# Fitting a nanobody to a Calidithermus histidine phosphatase

A surface that mixes charged side chains, exposed leucines and open loop backbone asks several things of a binder at once. The charges need polar partners, the leucines need nonpolar cover, and the backbone can be hydrogen-bonded only at close range. Our target, a Calidithermus protein of the histidine phosphatase superfamily (branch 1), presents such a surface.

Target sequence: MAPRLLLLLWLGSVALGQGLQGPELLGELRKGGYVIYFRHAETDQSQGPLELANKDRIPADYLDCSLQRNLDARGREQALAIGRAFRELGIPVGAVLSSPYCRCRDTAELAFGRSARSDVLLGVGVTEAEMRAKLPEFRRLLSTPPAPGTNTVLVAHLGPLNYLTDRAIELEQGEAAVIRPLGERGYGLVARLEPEGWARLAAR

Starting nanobody: DVQLVESGGGLVQPGGSLRLSCAASESIFSGYAMAWYRQGPGEQRELVAVISTSGNAVYADSVKGRFTISRDNAKNMVYLLMSNLRPEDTAVYYCNRYYHGPWGQGTQVTVSS

Every structure and outcome here is computed rather than measured. Numbering is sequential along each chain and follows no antibody scheme.

In the starting model, the nanobody's first binding loop, CDR1, pairs backbone to backbone with target Gly113 and Ser115. CDR2 hydrogen-bonds to target Arg105, Asp106 and Glu109 on a helix, while CDR3 reaches from target Leu80 and Leu110 to Arg114.

Each round changes binder residues in the parent, the best design so far, and is judged against it.

## Round 1: Ala33 to His, His100 to Tyr

These changes are predicted to leave the binder far less able to bind. In the parent, Ala33 nestles against target Glu109 and Gly113, and His100 hydrogen-bonds to target Arg114 and the Phe112 backbone. The variant cannot be placed reliably. Crowding at 33 and lost bonds at 100 are both plausible causes. The parent stays.

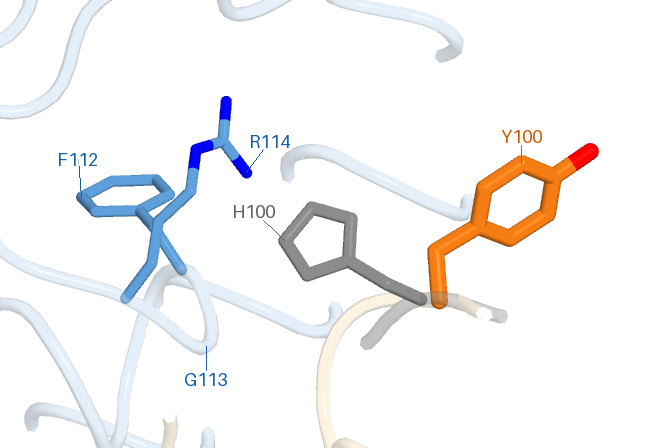
His100 to Tyr, laid onto the parent's pose near target Phe112, Gly113 and Arg114, with the old side chain gray, the new one orange and target residues blue. Throughout, dashed lines are the polar contacts of just the one model drawn; only those that persist from model to model count as bonds in the text.

## Round 2: Tyr32 to Trp, Ser54 to Trp

In the model, this pair renders the binder much less sticky. Trp32 keeps tyrosine's contact with target Arg114 and adds Gly113. Ser54 hydrogen-bonds to target Arg105 and Asp106, whereas Trp54 keeps only the Asp106 bond and leans on Cys65. Added contact, even with a new salt bridge from binder Lys64 to target Glu77, apparently cannot offset the bulk or the lost bond. Neither change is kept.

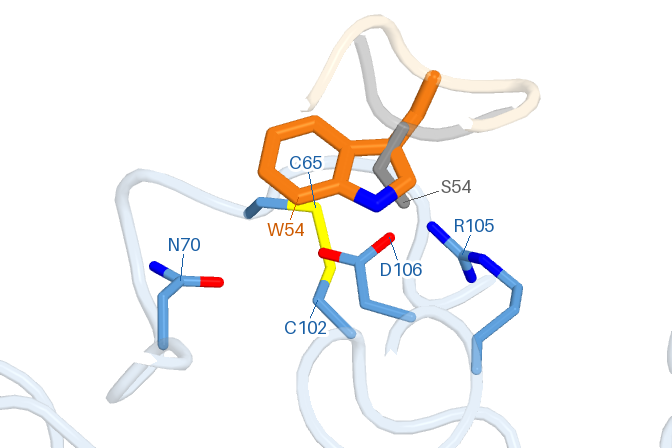
Ser54 to Trp, with target Cys65, Arg105 and Asp106.

## Round 3: Ser52 to Thr, Tyr99 to Leu

Predicted binding improves. Thr52 retains serine's hydrogen bond to target Asp106 and now also fits against Asp106, Glu109 and Leu110, suggesting that its extra methyl fills spare room. Leu99 keeps tyrosine's contacts with target Arg87 and Phe112 but gives up Ala111 and Gly113. Either change could supply the gain, and both enter the new parent.

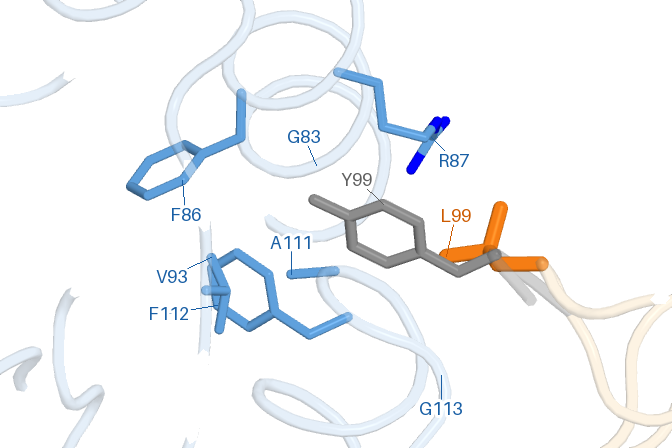
Tyr99 to Leu, with target Arg87, Ala111, Phe112 and Gly113.

## Round 4: Thr53 to Val, His100 to Val

The two valines make computed binding much weaker. Val53 resembles threonine in shape but has no hydroxyl, so the side-chain hydrogen bond to target Glu109 disappears. His100 only grazes target Phe112 and Arg114 in this parent, and Val100 makes no lasting contact. The backbone bond from binder Gly31 to target Ser115 also goes. These polar losses may explain the drop, and the parent stands.

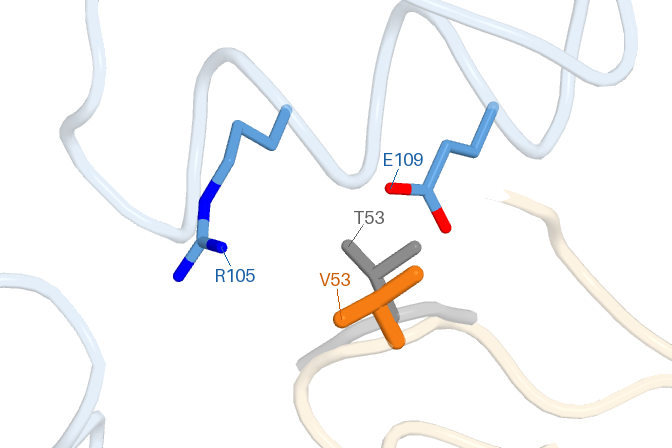
Thr53 to Val, with target Arg105 and Glu109.

## Round 5: Gly31 to Gln, Ala33 to His

This variant is expected to be far less able to bind. The parent's Gly31 and Ala33 form backbone hydrogen bonds with target Ser115 and Gly113, respectively. Larger side chains could prevent that close approach, though the variant gives no dependable structure to check. Both changes are dropped.

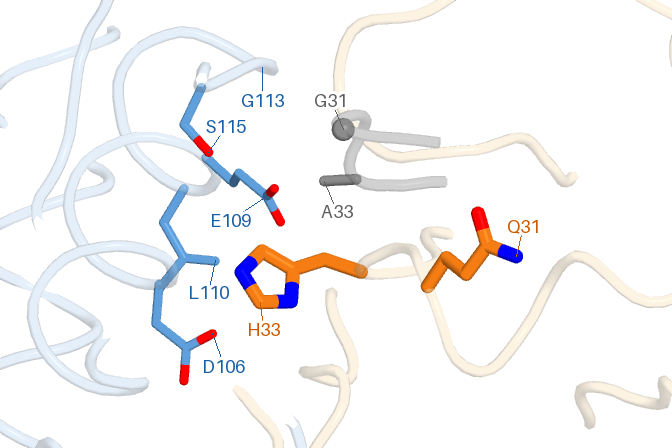
Gly31 to Gln and Ala33 to His, with target Glu109, Gly113 and Ser115.

## Round 6: Ala33 to Tyr, His100 to Trp

These aromatics render the modelled binder much less sticky, with no settled placement. They replace alanine's close fit at target Glu109 and Gly113 and histidine's light touch on Phe112 and Arg114. Large rings need room, which one or both positions probably lack. The parent is unchanged.

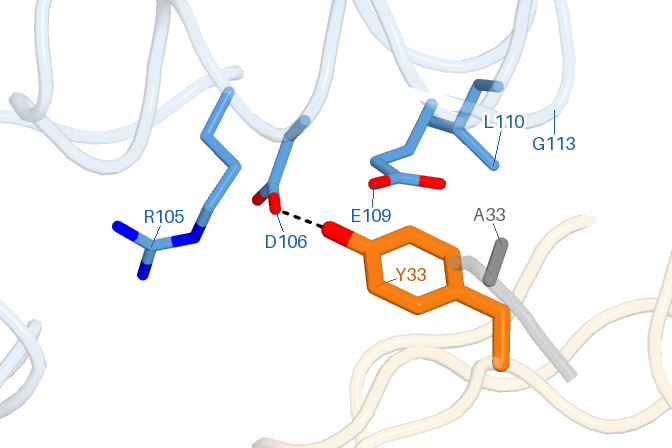
Ala33 to Tyr, with target Glu109, Leu110 and Gly113.

## Round 7: Ser54 to Glu, Asn56 to Gln

Predicted binding suffers badly. In the parent, both residues hydrogen-bond to target Asp106, and Ser54 also bonds to Arg105. The variant's geometry is uncertain, but glutamate would bring a negative charge near Asp106, and both longer side chains may overshoot their partner. We keep the parent.

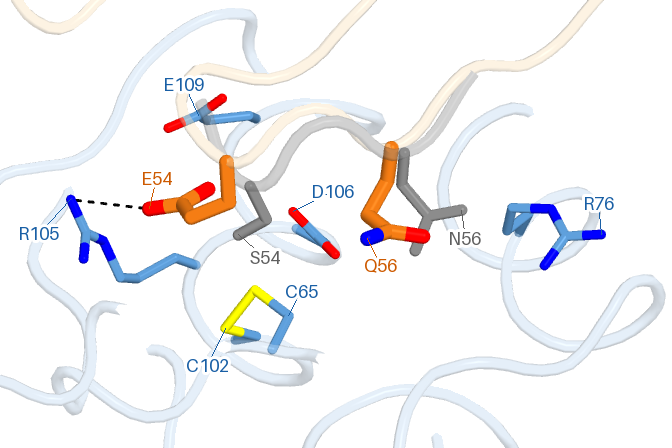
Ser54 to Glu and Asn56 to Gln, with target Cys102, Arg105 and Asp106.

## Round 8: Ala33 to His, Ser54 to Arg

This pair makes expected binding much weaker, and no trustworthy complex emerges. Histidine may again crowd alanine's place beside target Glu109. Arginine could in principle pair with target Asp106, but it also brings bulk and positive charge toward Arg105, serine's other partner. Neither change goes forward.

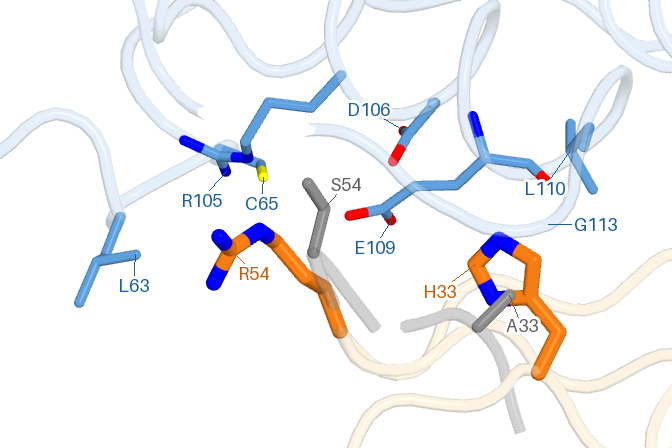
Ala33 to His and Ser54 to Arg, with target Arg105, Asp106, Glu109 and Gly113.

## Round 9: Thr53 to His, Leu99 to Gln

The variant is predicted to be less able to bind. His53 keeps the backbone hydrogen bond to target Glu109 but loses threonine's side-chain bond and snug fit there. Gln99 preserves leucine's contacts and adds hydrogen bonds to target Arg87 and the Ala111 backbone. New bonds need not pay off, since polar groups must shed water to form them, though the loss at 53 could also mask a gain. The parent remains.

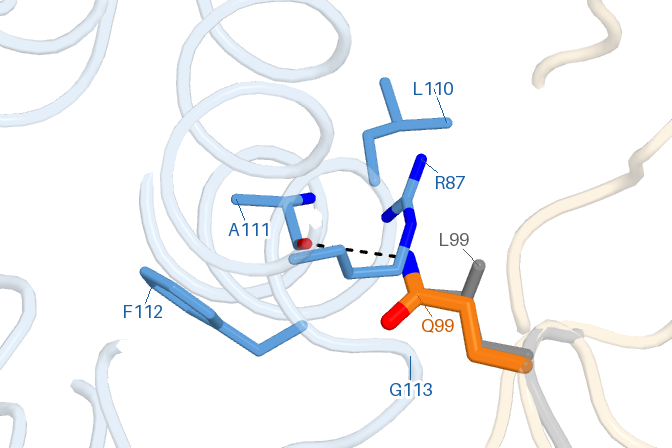
Leu99 to Gln, with target Arg87, Ala111 and Phe112.

## Round 10: Ala33 to Ile, Tyr98 to Asn

In the prediction, these changes render the binder far less sticky and leave its position unresolved. Tyr98 covers target Leu80 and Leu110, a job for which small, polar asparagine is poorly suited. Branched isoleucine may also be too wide for alanine's spot by target Glu109. Both are discarded.

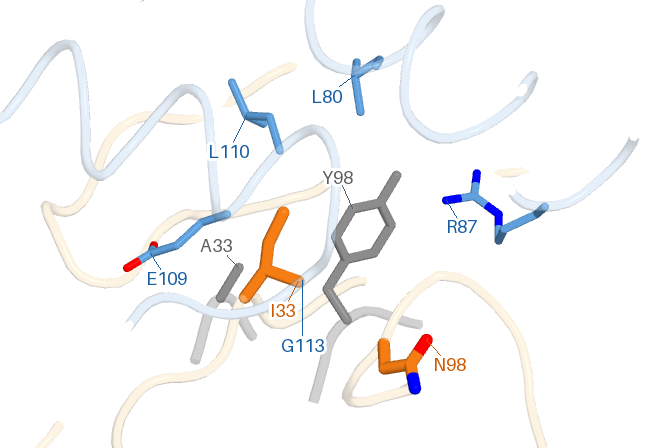
Ala33 to Ile and Tyr98 to Asn, with target Leu80, Glu109 and Leu110.

## Round 11: Tyr32 to Arg, Leu99 to His

Computed binding suffers greatly. Tyr32 lies against target Arg114, and Arg32 does too, but at the likely cost of repulsion between positive charges. His99 gains a hydrogen bond to target Arg87 while losing leucine's contact with Phe112. The parent holds.

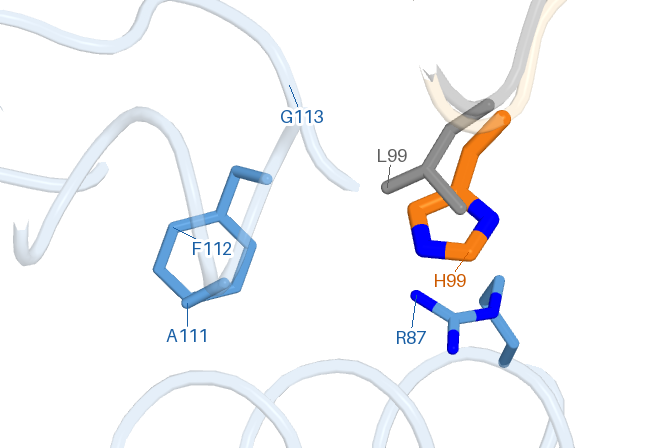
Leu99 to His, with target Arg87 and Phe112.

## Round 12: Ile28 to Val, Leu99 to Val

Together these changes make predicted binding stronger. Position 28 has no stable target contact before or after. Val99 still meets target Arg87 and trades Phe112 for Gly113. Next door, binder His100 regains its hydrogen bonds to target Arg114 and the Phe112 backbone, and settles against Gly113. The shorter residue at 99 may let CDR3 sit better, although an indirect effect from 28 is possible. Both changes join the parent.

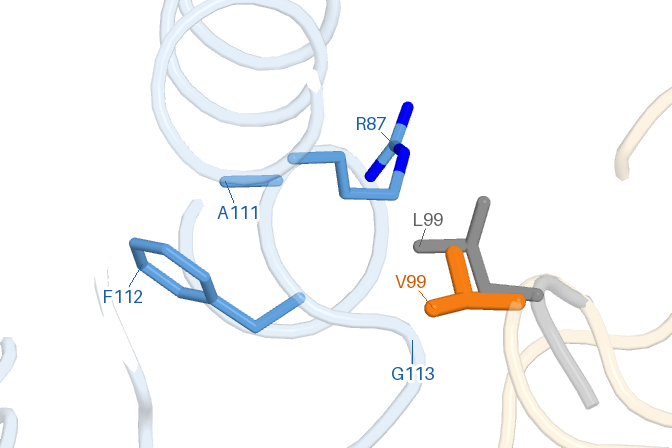
Leu99 to Val, with target Arg87, Phe112 and Gly113.

## Round 13: Tyr98 to Val, His100 to Gln

This pair is expected to leave the binder far less able to bind. Val98 loses tyrosine's contact with target Leu80 and only brushes Arg87, Glu109 and Leu110. Gln100 holds none of histidine's contacts with the target loop. Contacts shift elsewhere too, including loss of the bond from binder Gly31 to target Ser115, which suggests that CDR3 helps seat the other loops. The parent is retained.

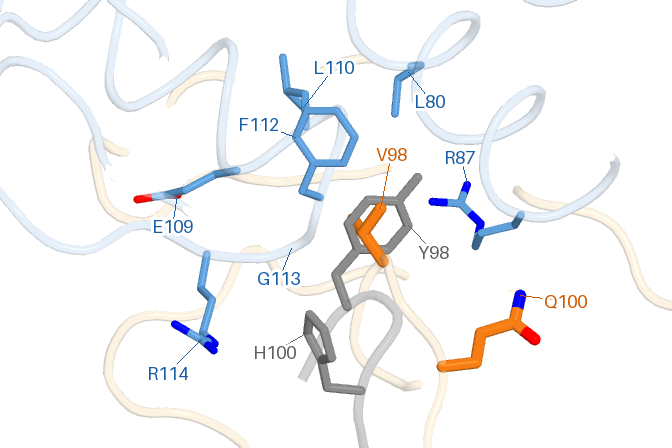
Tyr98 to Val and His100 to Gln, with target Leu80, Leu110, Phe112 and Arg114.

## Round 14: Thr52 to Tyr, Ser54 to Pro

These changes render the modelled binder much less sticky, with no credible arrangement on the target. Tyrosine probably overfills threonine's niche among target Asp106, Glu109 and Leu110. Proline lacks serine's hydroxyl for bonding to target Arg105 and Asp106, and may distort the loop. Neither is adopted.

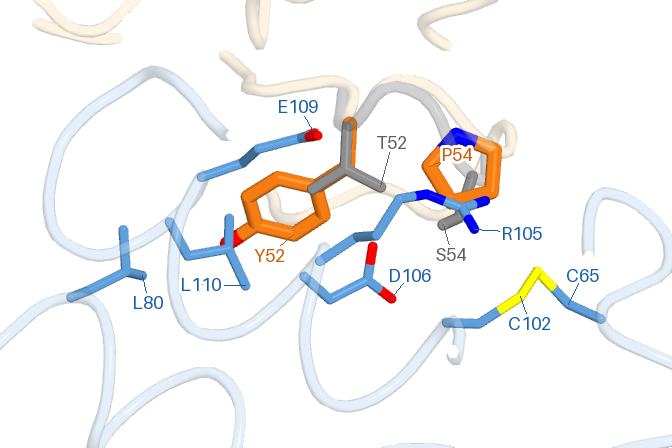
Thr52 to Tyr and Ser54 to Pro, laid onto the parent's pose near target Arg105, Asp106, Glu109 and Leu110.

## Round 15: Gly31 to Leu, Thr53 to Ser

This pair makes little or no difference to predicted binding. Leu31 keeps glycine's backbone bond to target Ser115, so this position seems to have room for a side chain. Ser53 loses threonine's bond to target Arg105 and its close fit with Glu109, yet still hydrogen-bonds to Glu109 through both backbone and side chain. The hydroxyl may therefore matter more than the methyl. With no clear gain, the parent stays.

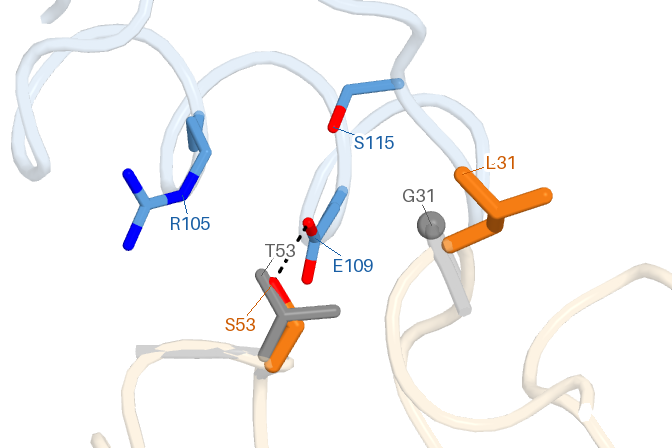
Gly31 to Leu and Thr53 to Ser, with target Arg105, Glu109 and Ser115.

## The resulting design

The best design comes from round 12 and is predicted to bind far better than the start. It carries Ile28 to Val, Ser52 to Thr and Tyr99 to Val, the last by way of leucine.

Final sequence: DVQLVESGGGLVQPGGSLRLSCAASESVFSGYAMAWYRQGPGEQRELVAVITTSGNAVYADSVKGRFTISRDNAKNMVYLLMSNLRPEDTAVYYCNRYVHGPWGQGTQVTVSS

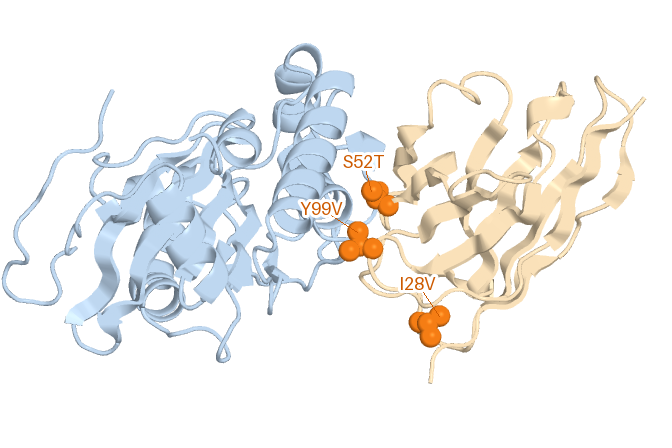
The whole final complex, with the target pale blue, the binder pale orange and side chains that differ from the start as orange spheres.

## What this target wants

Because the changes come in pairs, preferences at single positions are inferences.

Against the target's Arg105, Asp106 and Glu109, the predictions favor short, neutral hydrogen-bonding residues on the binder: Thr52, threonine or serine at 53, Ser54 and Asn56. Over target Leu80 and Leu110, they favor the broad ring of binder Tyr98, supported by Val50 and Val58.

Along the target loop from Phe112 to Ser115, they favor backbone pairing through binder positions 31 and 33, a tiny side chain at 33, and Tyr32 against target Arg114. A compact, nonpolar residue at binder position 99 and the hydrogen-bonding His100 complete that edge.

On the binder, the predictions argue against bulk at 33, 52 or 54, charge at 54, positive charge at 32, removing the hydroxyl at 53, shrinking Tyr98 and replacing His100.